Engineer: The target is glutathione peroxidase, with this sequence: MGLNSKIKAKNMKKITDFTVKNLIDEPFELSQYAGEVMLIVNTASACGFTPQYAELQTLYEQYADQGLRVIAFPCNQFGAQEKGDGAEIGEFCDKNFHVTFPIMRKINVNGDDAEPLWKDLKAKAPGILGTERIKWNFTKFLVGRDGVTVQRFSPSTSPLSMVEQIEMALTQK

The starting minibinder is: RRRRELELAVLTEAFEIAEAYKLNEAQFKQMINLYKMDAREEGDPEDLSLFERGEALMMKRFAGEIDEEQTNEGFQELLQ

Modelled complex:
Amino acid sequence: MGLNSKIKAKNMKKITDFTVKNLIDEPFELSQYAGEVMLIVNTASACGFTPQYAELQTLYEQYADQGLRVIAFPCNQFGAQEKGDGAEIGEFCDKNFHVTFPIMRKINVNGDDAEPLWKDLKAKAPGILGTERIKWNFTKFLVGRDGVTVQRFSPSTSPLSMVEQIEMALTQK
Amino acid sequence: RRRRELELAVLTEAFEIAEAYKLNEAQFKQMINLYKMDAREEGDPEDLSLFERGEALMMKRFAGEIDEEQTNEGFQELLQ
């Protein structure tokens, strides 16, 4: 996909126009967040606490009243399948993490079967080298209030290090 | 030259992910292969030597031949 195609893909559709499914396979319309800032993250599918869940919760608690929404998508495409067991696919399920932001159903983020929302996010905000592929758990997309301005952050970027970018997005109309 | 700087940035990101998530050898190989696929798809990646040298450095780390400090030093040498 060339540079001109990426410009086209950037303007195809608003992120808030997508419908996804929650943990119990019920429709979850992102249009409910129209005009708000969304932080969208693929998360580890295996049960287990990571520091990034706590950081995401901290951001949500601090900025939700200003219009920040945090939406997590469990994904099993990274890490677990090459080991056989220990980090099994599908262990991320009805666990109560001490988080209050919504967690969606488990999805794919790469490949032909990738969630349509994630195909659009990747096209709007490519990574290093200009390519779309997601590289690991906890890749973050920050979506502005307009529903079309998207920034990608690597798995190694901690959620708390994103405060400046989040505050900038929250100040847009 | 610009391409090499981007490859170094990618390799640095991959290393940071490996450290942050304490990836084992199999997980690291899975992740680094995704970066290699990107490099091939972006065109003909004429010089994958930095990825290969960085990968070799991490294999020594996984084998216990070098520690974290030696690994970091090796990465700094790759920036030359």

Analyst: All structures and binding effects discussed here are model predictions, not laboratory measurements.

Engineer: The first design pairs M31W with E42Y in the binder's second helix, where Met31 rests against target Trp136 and Glu42 against target Thr131. How does it fare?

Analyst: It comes out behind in the prediction, so the start remains the incumbent. Both new rings keep those partners, and Trp31 adds target Pro155, but binder Ile17 and Tyr21 lose contact with Trp136. Extra bulk may disturb the packing there, though neither substitution is tested alone.

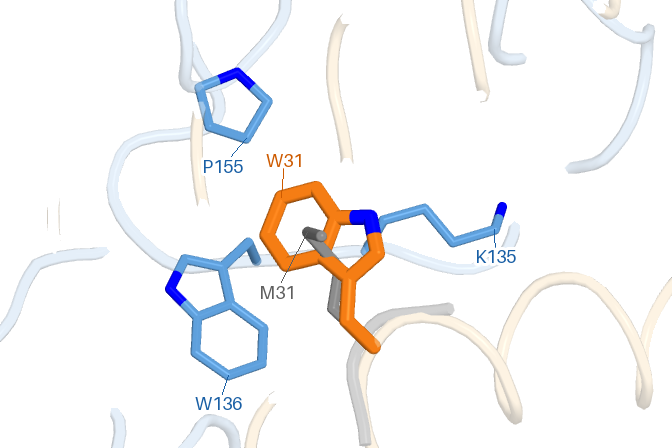
M31W near target Lys135, Trp136 and Pro155, with the old side chain gray, the new one orange and target residues blue. Dashes in these pictures mark polar contacts in a single prediction; a bond that most other predictions lack is treated as absent in the text.

Engineer: What about E41Q? Binder Glu41, on the same helix, forms a salt bridge with target Arg133.

Analyst: The prediction is about level, and the incumbent stays. The neutral glutamine only grazes Arg133, suggesting that this salt bridge contributes little.

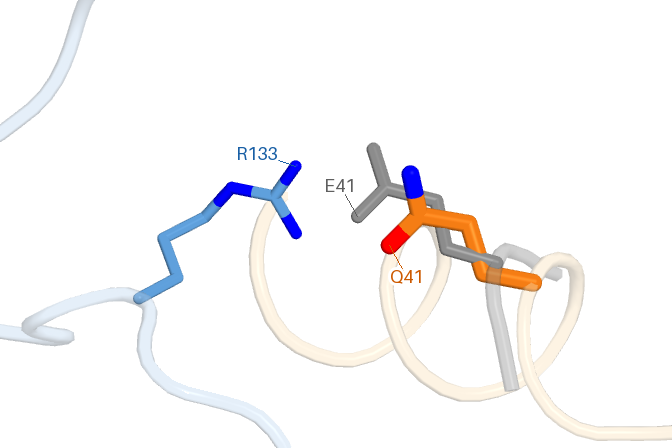
E41Q beside target Arg133.

Engineer: L34K changes a second-helix leucine that lies against target Phe78, Arg133 and Lys135. What happens?

Analyst: That design comes out far behind. It has no reliably predicted placement, so its contacts are unknown. Plausibly, lysine sacrifices nonpolar packing while bringing a positive charge close to two others.

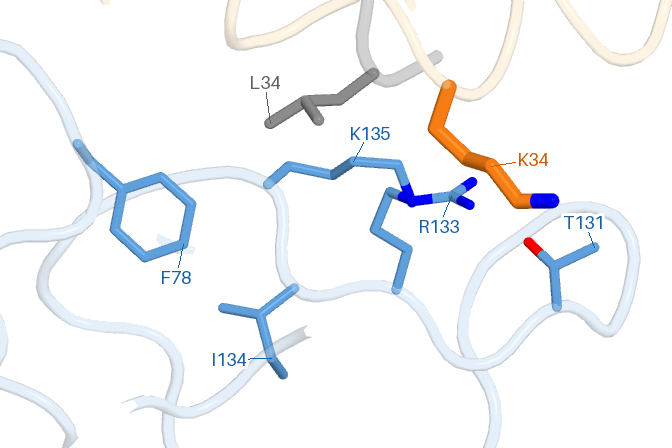
L34K laid onto the incumbent's pose, near target Phe78, Arg133 and Lys135.

Engineer: And A26I, early in the second helix, where alanine has no consistent contact with the target?

Analyst: It roughly ties with the incumbent and is not kept. Isoleucine finds no lasting partner either, which probably explains why its size makes little difference.

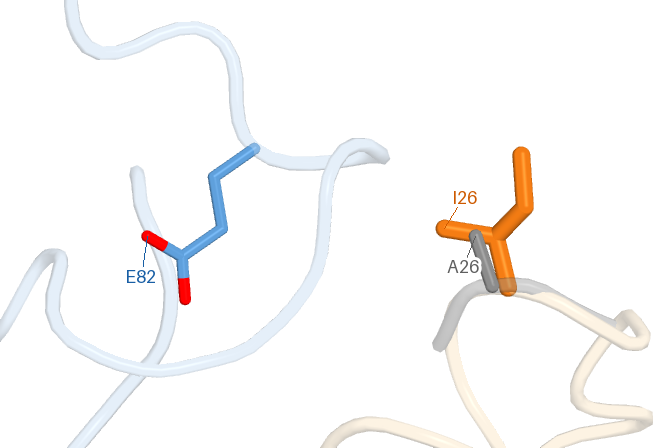
A26I with target Glu82.

Engineer: Take Q30Y with M31W. Both original residues touch target Trp136. Binder Gln30 also meets target Phe78 and hydrogen-bonds to the backbone of target Gln77 and Gly79.

Analyst: The prediction puts this pair far behind. Tyr30 keeps the packing and the Gln77 bond but loses the Gly79 bond. Trp31 touches target Lys135 and Trp136, while binder Ile17 again loses Trp136. Glutamine's amide can bridge two backbone groups, and tyrosine may fit that role poorly, though the two substitutions' effects are not separated.

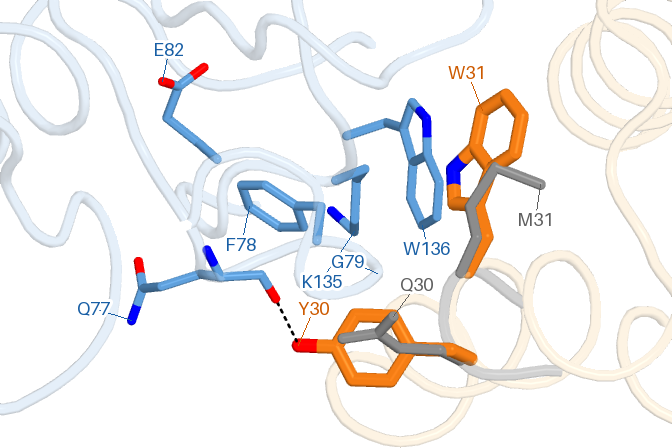
Q30Y and M31W among target Gln77, Phe78, Gly79, Lys135 and Trp136.

Engineer: What does M31Y do alone, replacing that methionine against target Trp136?

Analyst: It comes out about even, so methionine stays. Tyr31 touches target Lys135 and Trp136, and the binder's first helix gains some contacts and loses others. Binder Ile17 keeps Trp136 this time, so tyrosine may be easier to accommodate than tryptophan.

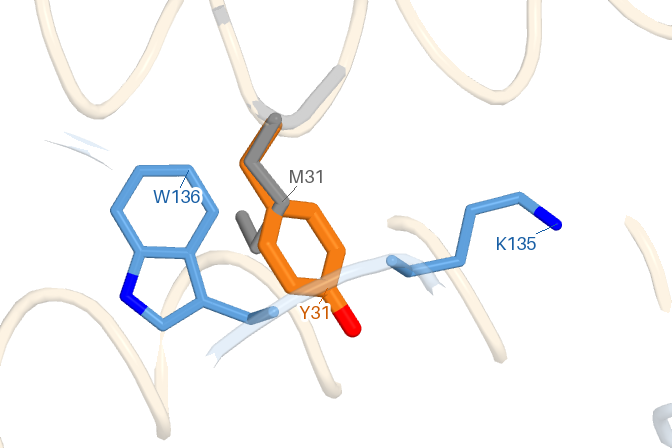
M31Y beside target Lys135 and Trp136.

Engineer: Next is L34E with D38Y. Binder Leu34 contacts target Phe78, Arg133 and Lys135. A turn along, Asp38 forms salt bridges with those two basic residues and hydrogen-bonds to target Thr131.

Analyst: This one falls far behind in the prediction, with no trustworthy bound arrangement. Tyrosine cannot form the salt bridges, and glutamate is a poor replacement for a hydrophobic side chain. Either loss, or both, could be responsible.

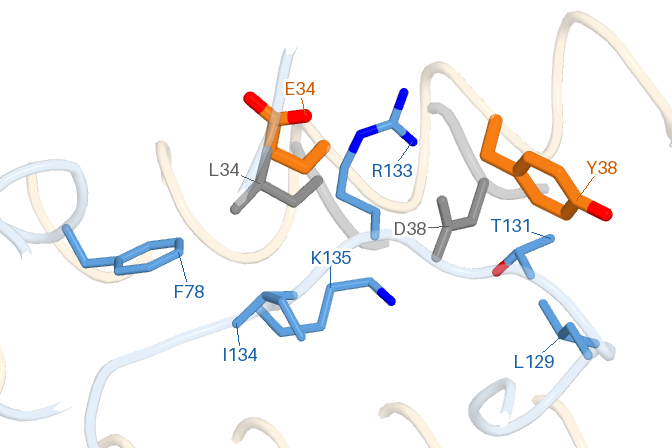
L34E and D38Y laid onto the incumbent's pose, near target Phe78, Thr131, Arg133 and Lys135.

Engineer: Suppose that same leucine changes through L34W, alongside M37E, which replaces a second-helix methionine touching target Arg133.

Analyst: The two designs are about level, and the incumbent holds. Trp34 retains leucine's partners and reaches target Asn110, while Glu37 hardly meets Arg133. Position 34 seems to accept a larger hydrophobic group, although a gain at one site could mask a loss at the other.

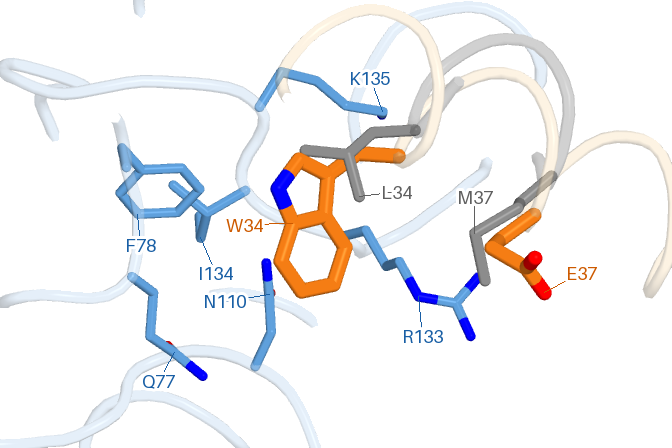
L34W and M37E with target Phe78, Asn110, Arg133 and Lys135.

Engineer: How about Y35H? That second-helix tyrosine leans on target Lys135.

Analyst: The predicted standing scarcely moves, so tyrosine remains. Histidine keeps the contact, and binder Asp38 adds packing against Lys135. A smaller ring appears sufficient.

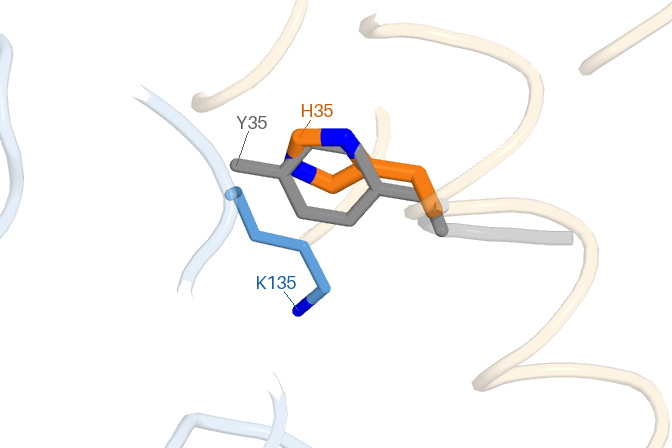
Y35H beside target Lys135.

Engineer: In the first helix, Glu16 hydrogen-bonds to target Ser156. Where does E16G land?

Analyst: About even with the incumbent, which stays. Glycine has no side chain to make the bond and only brushes Ser156. The bond is probably worth little, perhaps because water competes for both partners.

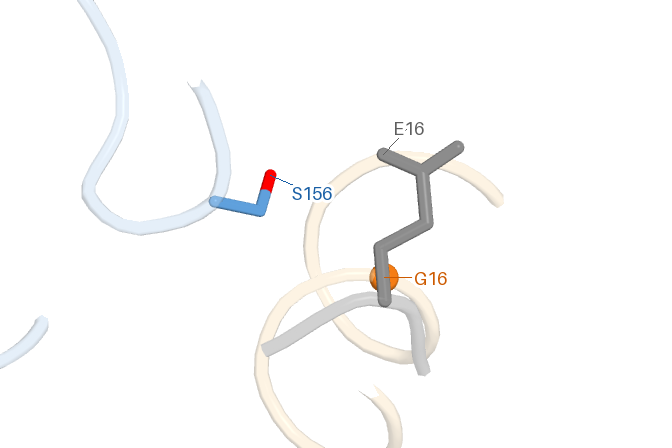
E16G beside target Ser156.

Engineer: N24M changes a binder loop residue with no regular target partner. It comes with Q30R, at the glutamine that bonds to target Gln77 and Gly79. What is the result?

Analyst: The pair comes out far behind, and the binder cannot be placed with confidence. Arginine may be too long to reproduce glutamine's backbone bonds. That fits the other design lacking Gln30, but N24M could also contribute.

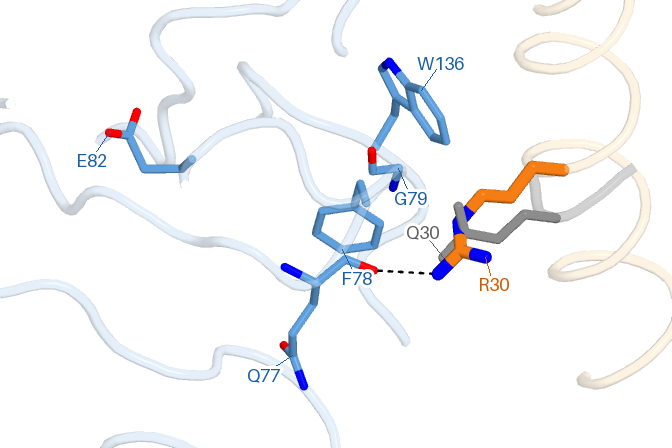
Q30R near target Gln77, Phe78, Gly79 and Trp136.

Engineer: What about V10A? This first-helix valine sits against target Ile128 and Leu129.

Analyst: It comes out ahead in the prediction and becomes the incumbent. Ala10 touches only Leu129. Binder Phe51, in the third helix, now reaches that leucine as binder Leu6 loses it, and binder Asp38 adds packing against target Arg133. The smaller side chain may let the target loop settle closer to the third helix.

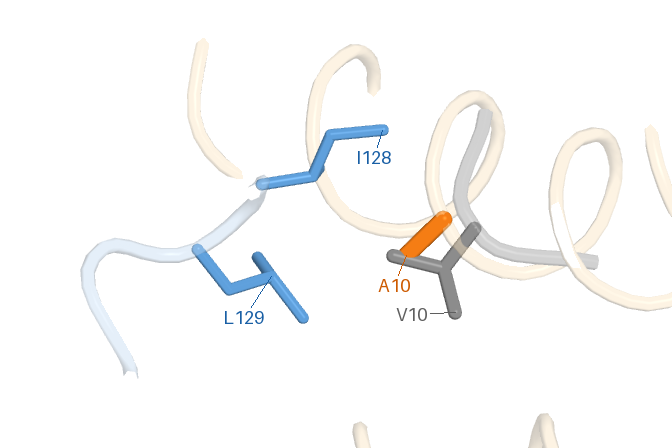
V10A beside target Ile128 and Leu129.

Engineer: On that background, A10S replaces the alanine touching target Leu129, and E41N replaces the glutamate paired with target Arg133. How do they compare?

Analyst: They come out roughly level, and neither is carried forward. Ser10 still touches Leu129, though binder Phe51 no longer does, and Asn41 makes only glancing contact with Arg133. Small size may matter more at position 10 than the Phe51 contact itself, and the salt bridge again looks dispensable.

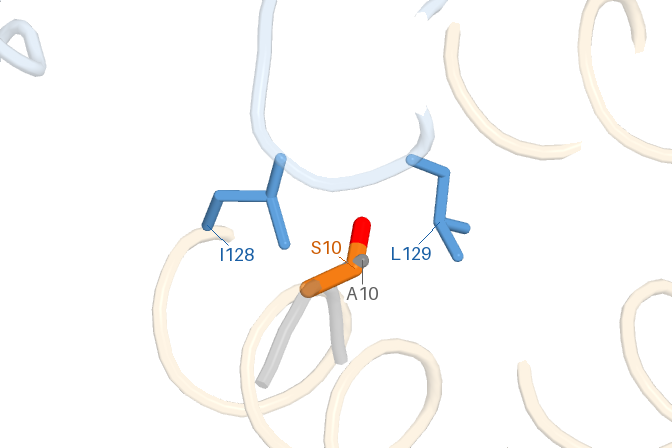
A10S beside target Ile128 and Leu129.

Engineer: Now Q27E with Y35W, both in the second helix. Gln27 contacts target Trp136, and Tyr35 contacts target Lys135.

Analyst: The prediction shows little difference, leaving the V10A design as incumbent. Each new residue keeps its predecessor's partner. Glutamate resembles glutamine in shape and tryptophan supplies another flat ring, which probably preserves the packing.

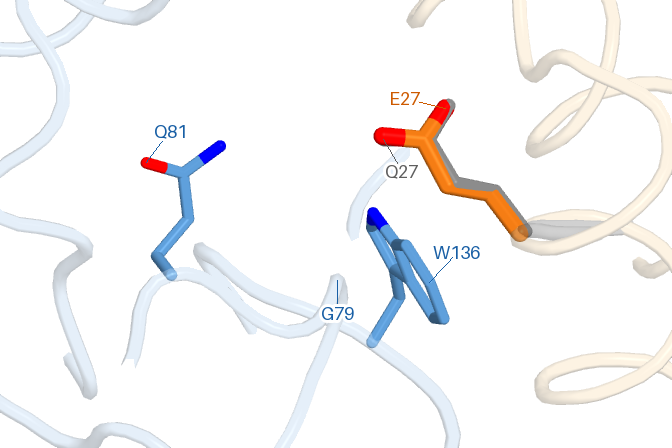
Q27E near target Gly79, Gln81 and Trp136.

Engineer: And E42L with D47L? Binder Glu42 touches target Thr131, while Asp47, in the third helix, has no stable target contact.

Analyst: This design comes out ahead in the prediction, and both substitutions are kept. Leu42 holds the Thr131 contact and Leu47 reaches target Leu129, while binder Asp38 loses its added packing against target Arg133. Exchanging two carboxylates for leucines plausibly gives this loop a more hydrophobic seat, but neither substitution can be credited alone.

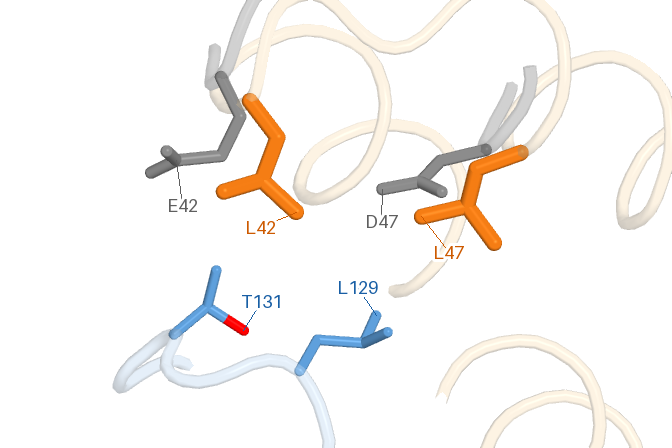
E42L and D47L beside target Leu129 and Thr131.

Engineer: Which design stands best overall?

Analyst: The one carrying V10A, E42L and D47L. It comes out far ahead of the start in the prediction, with a confidently modelled interface. Its sequence is: RRRRELELAALTEAFEIAEAYKLNEAQFKQMINLYKMDARELGDPELLSLFERGEALMMKRFAGEIDEEQTNEGFQELLQ

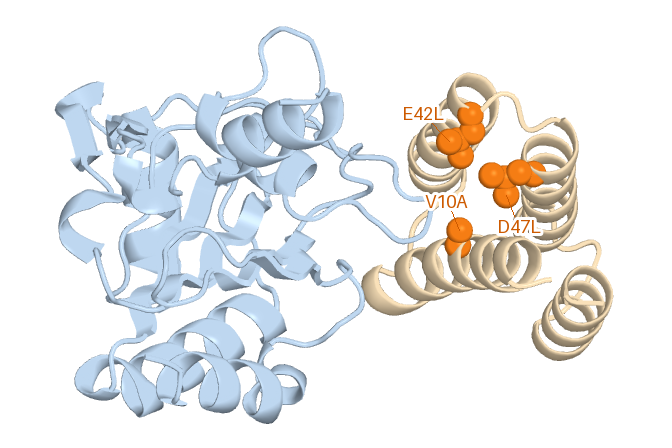
The final complex, with the target pale blue, the binder pale orange and side chains that differ from the start as orange spheres.

Engineer: What does this target want from a binder?

Analyst: The predictions favor helices that cradle the target's loops. Around target Leu129, they prefer a small residue at binder position 10 and the leucine pair at 42 and 47. Target Trp136 is surrounded by binder Ile17, Tyr21, Leu23, Gln27, Gln30 and Met31. Tyr21 also hydrogen-bonds to target Gln52 and the backbone of target Asn137 and Pro155, though no substitution tests its importance.

On the binder's second helix, the predictions favor glutamine at 30 for backbone hydrogen bonds, a hydrophobic residue at 34, and aspartate at 38 to pair with target Arg133 and Lys135. The evidence for 30 and 38 comes only from paired substitutions. Binder positions 16, 26, 27, 35, 37 and 41 appear more forgiving.

The clearest thing to avoid is lysine at 34. With less certainty about each individual substitution, the predictions also disfavor glutamate at 34, tyrosine at 38, tyrosine or arginine at 30, and tryptophan at 31.